# Mutating a nanobody against an excisionase family protein

The target is an excisionase family DNA-binding protein from Rhodobacterales: MSEMMLEPKDVAKRLSLSVRHVRSLLGDRRLRHVRVGRRFLVPESALNEFLDAHTVQALRNDHTDEEASDEQPSPIGRL

The starting binder is a nanobody (numbered sequentially, not by an antibody scheme): DVQLQESGGGLVQAGGSLRLSCAASGSTDNIYMMGWWRQAPGKEREFVARITSTGDIRLADSVKGRFTISIDSAENTLALQMNRLKPEDTAVYYCFAFRGGFYWGQGTQVTVSS

The two are predicted to dock like this:
């Protein structure tokens, strides 16, 4: 399948994040991308890689709950 | 908000098969990703499989060739077909979904006896 290239606003929509947050991820090189001048272009596979890594990180962090007992795991990215 | 409910867990002999289901309800439009993770007693949580809204599938190496993930987009129902089960597959299996953040189900117990 051919790979779609997404602009930051498209990434934000798919991930339900603000565009500012997506641009921060790009600036911090946490999200794989290509730069063309001032533009960021994000391959769709980079989104999947990002979420895969975020899922793993969230699974590990769920072992750090410290207070009230909670039989349901908390949603990741509740920011 | 997304609510997830797993079903299909149970007790099965080694070499057997089970099919898990996860029904999503609530705000289910724009779910980008759904999948499964599991936790065995005394072990850390382990990713099992996920599928995206564009049909991209990833399986953990430990289950490739034995497990198949699929989604019925019309009903927002995720399925995990588990074949050739081993005692090592014994765990609570949790459905998850991504829509602006991750959501988790309550879990369903799978027990594989030798």
């Amino acid at each position: 399948m051919s790979e779609m290239m997404l602009e930051p606003k498209d990434v934000a929509k798919r991930l339900s994040l603000s565009v500012r947050h997506v641009r921060s991820l790009l600036g911090d090189r946490r999200l794989r991308h290509v730069r063309v001048g001032r533009r960021f272009l994000v391959p769709e596979s980079a989104l999947n890689e990002f979420l895969d890594a975020h899922t793993v990180q969230a699974l590990r962090n769920d072992h750090t709950d410290e207070e009230a007992s909670d039989e349901q795991p908390s949603p990741i990215g509740r920011l | 908000d997304v609510q997830l409910q797993e079903s299909g867990g149970g007790l099965v002999q080694a070499g057997g098969s089970l099919r898990l289901s996860c029904a999503a309800s609530g705000s289910t439009d724009n779910i980008y990703m759904m999948g499964w993770w599991r936790q065995a007693p005394g072990k850390e949580r382990e990713f099992v499989a996920r599928i995206t809204s564009t049909g991209d599938i990833r399986l953990a190496d430990s289950v490739k060739g034995r497990f198949t993930i699929s989604i019925d987009s019309a009903e927002n129902t995720l399925a995990l077909q588990m074949n050739r089960l081993k005692p090592e597959d014994t765990a609570v299996y949790y459905c998850f979904a991504f829509r602006g953040g991750f959501y988790w189900g309550q879990g369903t117990q799978v027990t594989v006896s030798s």

All structures and binding changes here are computed predictions, not measurements.

## Round 1: Y32L

The binder's Tyr32, in CDR1, lies against target Arg14 and Leu51 and hydrogen-bonds to Asn48. With leucine there, predicted binding is essentially unchanged, so the starting design remains the template for further mutation.

The binder shifts, and Leu32 keeps both packing contacts without the hydrogen bond. That bond therefore seems dispensable in this setting.

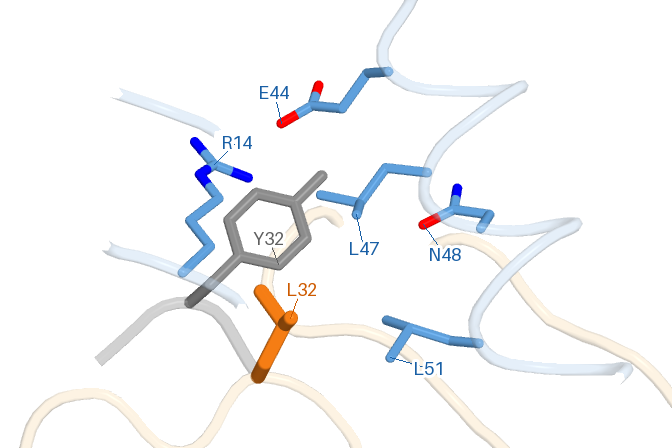
Y32L beside target Arg14, Glu44, Leu47, Asn48 and Leu51, with the old side chain gray, the new one orange and target residues blue. These views use one predicted model apiece and draw its polar contacts as dashes; some don't hold up in repeat predictions, and the text doesn't count them.

## Round 2: F96L

Phe96, in the binder's CDR3, only grazes target Thr55. The mutation brings a predicted gain and enters the template.

Leu96 is just as peripheral, but the binder settles differently: its Trp37 now meets target Thr55, and its Asp56 hydrogen-bonds to target Asn48. The benefit may come from this repositioning more than from leucine's own contact.

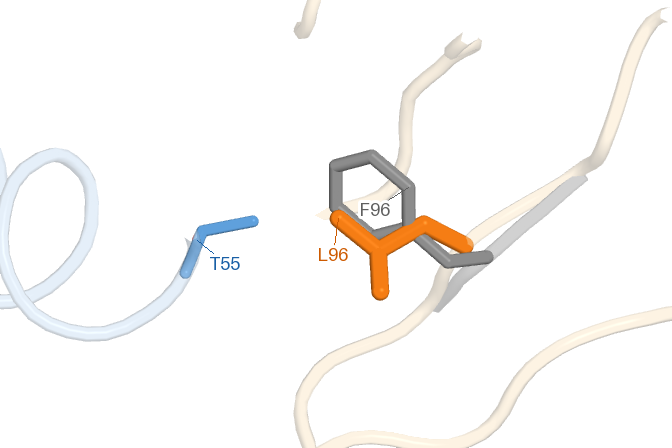
F96L next to target Thr55.

## Round 3: Y32H, R58K, G101S

In the template, binder Tyr32 contacts target Arg14, Leu15, Leu47 and Leu51 and hydrogen-bonds to Asn48. Arg58 in CDR2 forms a salt bridge with target Asp52, and Gly101 in CDR3 brushes target Ile76. Together the mutations give a predicted loss and are dropped.

The variant cannot be placed reliably on the target. A more polar histidine may suit the leucine patch poorly, but its effect cannot be separated from the other two.

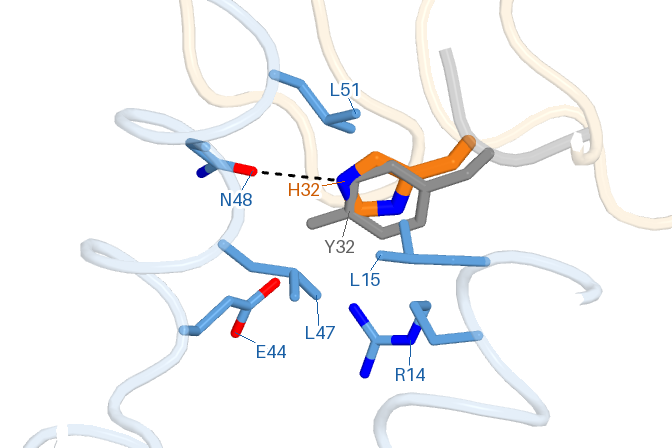
Y32H among target Arg14, Leu15, Leu47, Asn48 and Leu51.

## Round 4: D56N, L96F, R99K

Asp56 in CDR2 hydrogen-bonds to target Asn48. In CDR3, Leu96 lightly touches target Thr55, and Arg99 skims target Leu15 and Ser16. The result is a large predicted gain, and all three mutations are carried forward, undoing F96L.

The restored Phe96 now rests against target Thr55, which binder Trp37 gives up. The new Asn56 and Lys99 make only faint contact. In the framework, Arg45 gains a hydrogen bond to the backbone of target Leu59, plus packing and a salt bridge with Asp62. Better overall seating is a plausible cause, though no single mutation can be credited.

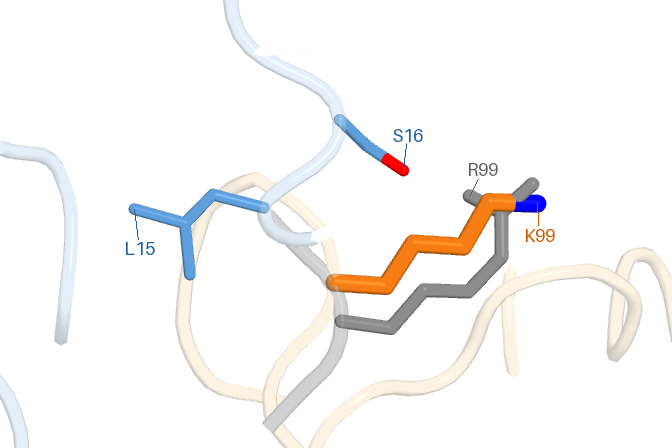
R99K near target Leu15 and Ser16.

## Round 5: K99N

Binder Lys99 sits at the edge of the interface, scarcely reaching target Leu15 and Ser16. Asparagine produces a predicted loss, so lysine stays.

The backbone of Asn99 hydrogen-bonds to target Ser16, but neighbouring binder Gly100 loses its backbone bond to target Leu15. Binder Tyr32 also parts from Leu15, and binder Thr54 from target Glu44. Position 99 may matter mainly through how it arranges the loop.

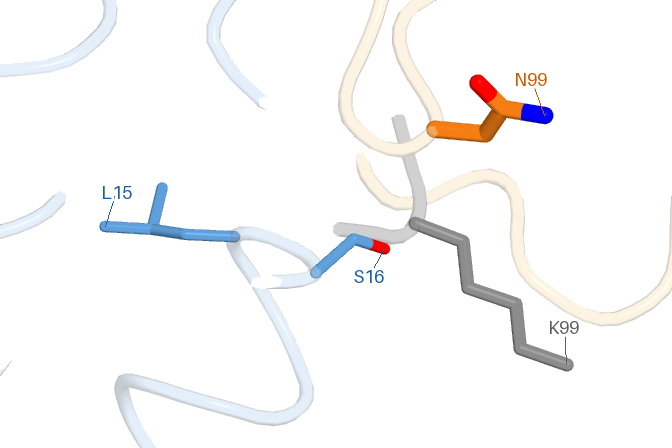
K99N with target Leu15 and Ser16.

## Round 6: T52F

Thr52, in the binder's CDR2, makes marginal contact with target Asn48. A predicted gain follows, and the template takes on Phe52.

The ring lies against target Asn48 and Leu51. Binder Thr54 loses its hydrogen bond and packing with target Glu44, and binder Arg45 its packing with target Asp62. Covering more of the hydrophobic helix face apparently outweighs those costs.

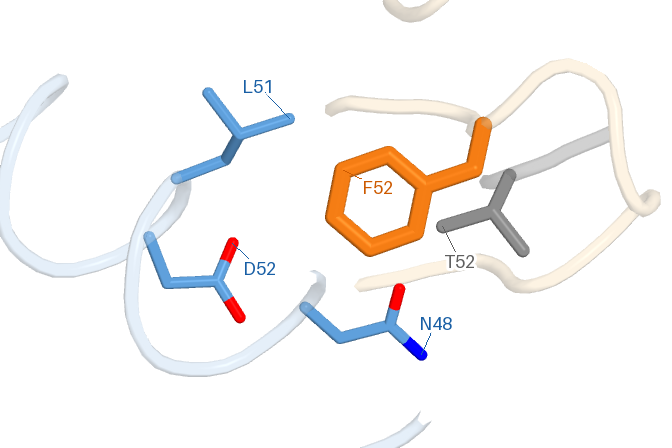
T52F beside target Asn48, Leu51 and Asp52.

## Round 7: F52I

Isoleucine replaces the binder ring that spans target Asn48 and Leu51. This comes out as a predicted loss, and Phe52 is retained.

Ile52 still meets Asn48 but no longer packs against Leu51. Threonine and isoleucine are both short and branched near the backbone, which suggests that this position needs reach as well as hydrophobicity.

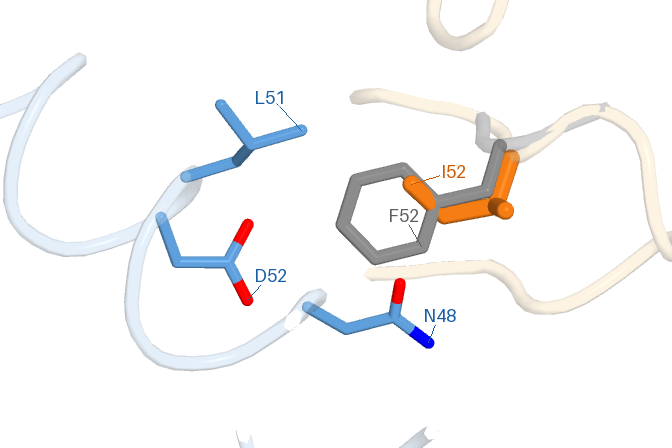
F52I with target Asn48, Leu51 and Asp52.

## Round 8: F52L, R58L, F102R

Binder Phe52 covers target Asn48 and Leu51, binder Arg58 pairs with target Asp52, and Phe102 in CDR3 rests on target His54, Thr55 and Ala58. The combination causes a large predicted loss and is set aside.

No dependable binding arrangement emerges. Removing two aromatic rings and a salt bridge probably strips away too much, though each mutation's share is unknown.

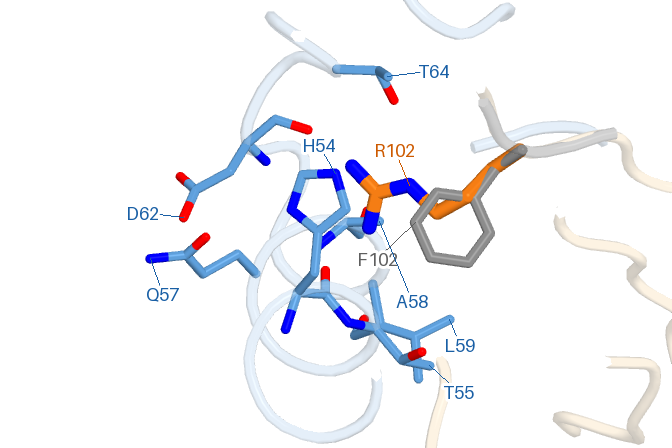
F102R, overlaid on the template's pose, near target His54, Thr55, Ala58 and Leu59.

## Round 9: R58K

Binder Arg58 lies along target Asp52 and forms a salt bridge with it. Lysine leaves predicted binding about level, and the template keeps arginine.

The binder moves, and Lys58 hardly contacts Asp52. This salt bridge seems to add little, at least while the positive charge is preserved.

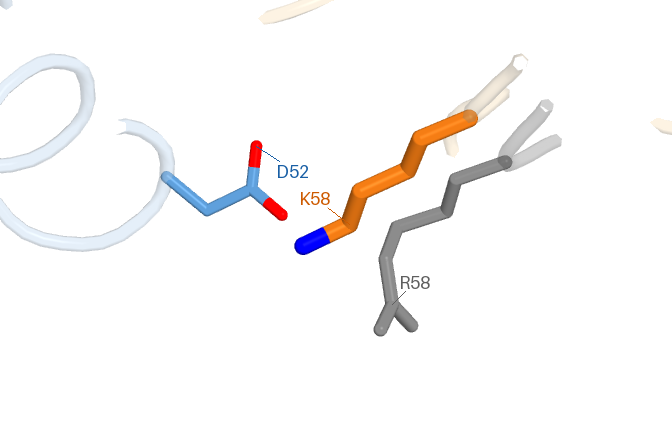
R58K next to target Asp52.

## Round 10: Y32I, T54I, F98D

Binder Tyr32 and CDR3's Phe98 both press on target Leu15 and Leu51, with the tyrosine also engaging Arg14 and Asn48. Thr54 in CDR2 just reaches target Arg14 and Glu44. The predicted loss is large, and the template stands.

The modelled complex is too uncertain to show new contacts. Placing a charged aspartate against two leucines is likely costly, although the other mutations may contribute.

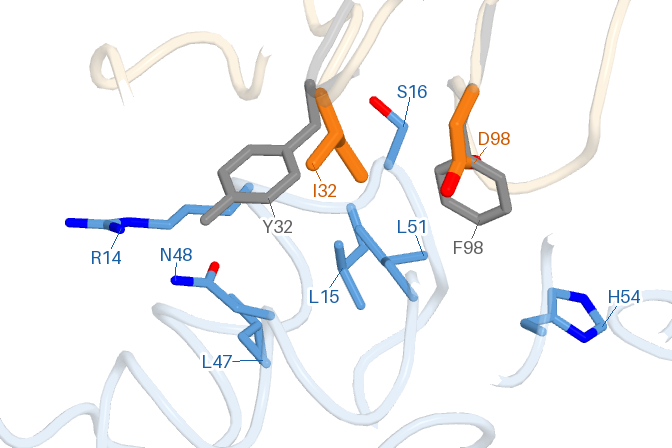
Y32I and F98D, overlaid on the template's pose, with target Arg14, Leu15, Asn48 and Leu51.

## Round 11: M33H, F98I, G100N

Met33 in CDR1 touches target Leu51, binder Phe98 covers target Leu15 and Leu51, and binder Gly100 bonds backbone to backbone with Leu15. These mutations are rejected after a large predicted loss.

The binder's position is unresolved. Histidine adds polarity, isoleucine shortens reach and asparagine restricts a flexible backbone, and any of these could disturb the fit.

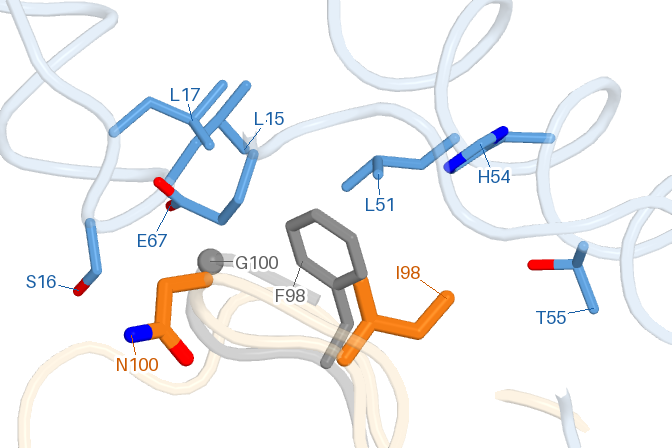
G100N and F98I, overlaid on the template's pose, near target Leu15, Ser16, Leu51 and His54.

## Round 12: M33I

Binder Met33, which leans on target Leu51, is now mutated alone. Isoleucine incurs a large predicted loss, so methionine remains.

There is no trustworthy placement from which to read contacts. Since both residues are hydrophobic, the site may depend on methionine's longer, flexible, unbranched shape.

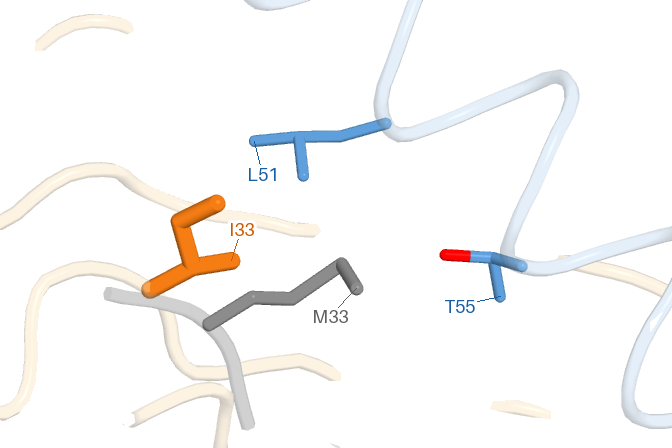
M33I beside target Leu51 and Thr55.

## Round 13: F98M

Methionine takes the place of binder Phe98, the ring across target Leu15 and Leu51. A large predicted loss results, leaving the template as it is.

The variant finds no convincing position on the target. This single mutation shows how sensitive position 98 is, probably because a flexible chain cannot replace a broad, rigid ring.

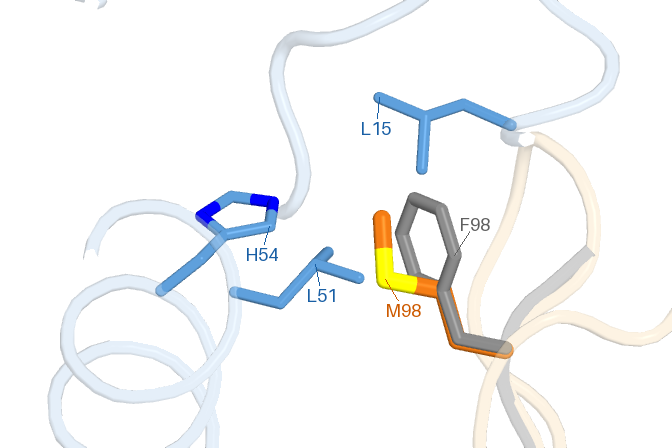
F98M, overlaid on the template's pose, with target Leu15, Leu51 and His54.

## Round 14: Y32F, R58I, F98A

Binder Tyr32 hydrogen-bonds to target Asn48 and shares target Leu15 and Leu51 with binder Phe98, while binder Arg58 pairs with target Asp52. The set yields a large predicted loss and is not kept.

New contacts cannot be assigned with confidence. Given round 13, removing the Phe98 ring could be enough, so little can be concluded about Y32F or R58I.

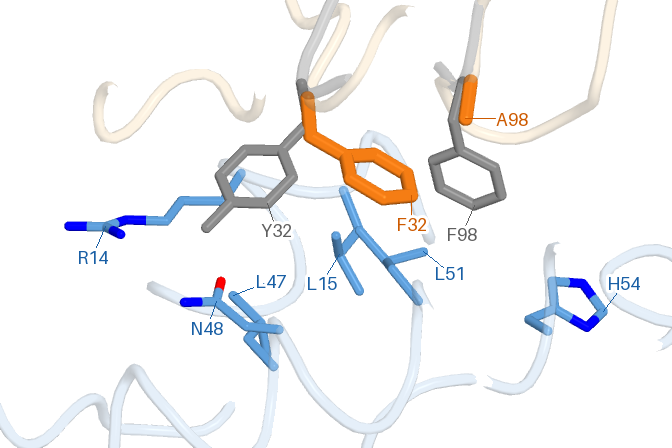
Y32F and F98A, overlaid on the template's pose, among target Arg14, Leu15, Asn48 and Leu51.

## Round 15: F102D

Binder Phe102 lies over the target's helical His54, Thr55 and Ala58. Aspartate leads to a large predicted loss, and the ring stays.

Asp102 hydrogen-bonds to target His54, but the packing disappears and the binder shifts. In the framework, Trp37 picks up target Thr55, while Arg45 loses its bond to target Leu59 and Trp104 leaves target Ala58. A polar contact seems a poor substitute for aromatic coverage here.

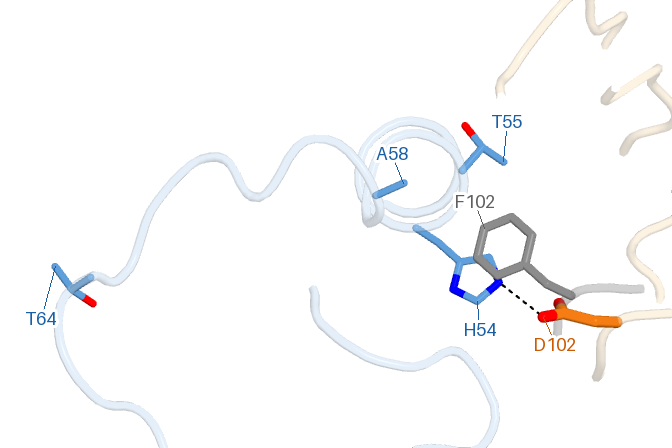
F102D near target His54, Thr55, Ala58 and Thr64.

## Round 16: Y32L, T54S, N56Q

Binder Tyr32 contacts target Arg14, Leu15 and Leu51 and hydrogen-bonds to Asn48. In CDR2, Thr54 grazes target Arg14 and Glu44, and Asn56 grazes target Asn48. The variant shows a large predicted loss and is discarded.

In the shifted complex, Leu32 packs only against target Arg14, Ser54 has no stable partner and Gln56 remains marginal. Binder Gly100 trades its bond to target Leu15 for one to Ser16, and binder Trp104 loses target Ala58. Y32L was neutral in round 1, so the accompanying mutations or the changed template presumably make the difference.

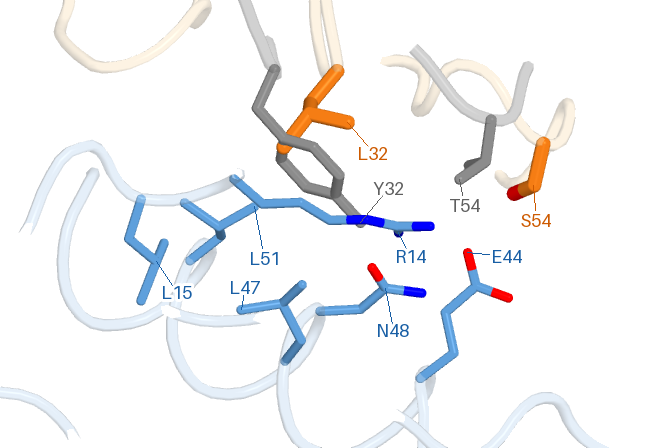
Y32L and T54S with target Arg14, Leu15, Glu44, Asn48 and Leu51.

## The resulting design

The best design is the template from round 6, carrying T52F, D56N and R99K. It has a confidently modelled interface and a large predicted gain over the start.

Its sequence is: DVQLQESGGGLVQAGGSLRLSCAASGSTDNIYMMGWWRQAPGKEREFVARIFSTGNIRLADSVKGRFTISIDSAENTLALQMNRLKPEDTAVYYCFAFKGGFYWGQGTQVTVSS

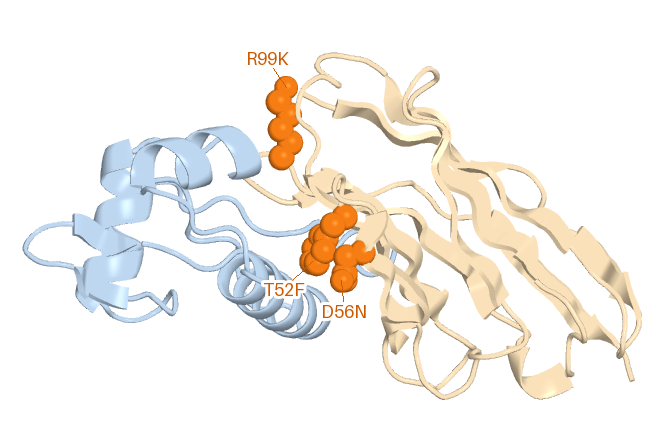
The whole final complex, with the target pale blue, the binder pale orange and side chains that differ from the start as orange spheres.

## What this target wants from a binder

The predictions favor well-fitted hydrophobic coverage of target Leu15 and Leu51. On the binder, that means phenylalanine at 98, flexible methionine at 33 and a far-reaching ring at 52. Binder Tyr32 completes the cluster, though leucine is tolerated in the starting design.

Further along the helix, the favored design covers target His54, Thr55, Ala58 and Leu59 with the aromatic binder residues Phe96, Phe102, Trp37 and Trp104. Polar contacts border these patches: binder Gly100 and Arg45 bond to the target backbone at Leu15 and Leu59 respectively, and binder Arg50 and Arg58 pair with target Asp52. Lysine does about as well at binder position 58.

The predictions argue against aspartate at binder position 102, isoleucine at 33 or 52, asparagine at 99 and removal of the ring at 98. Around target Leu51, shape appears to matter enough that even swapping one hydrophobic residue for another can bring a large predicted loss.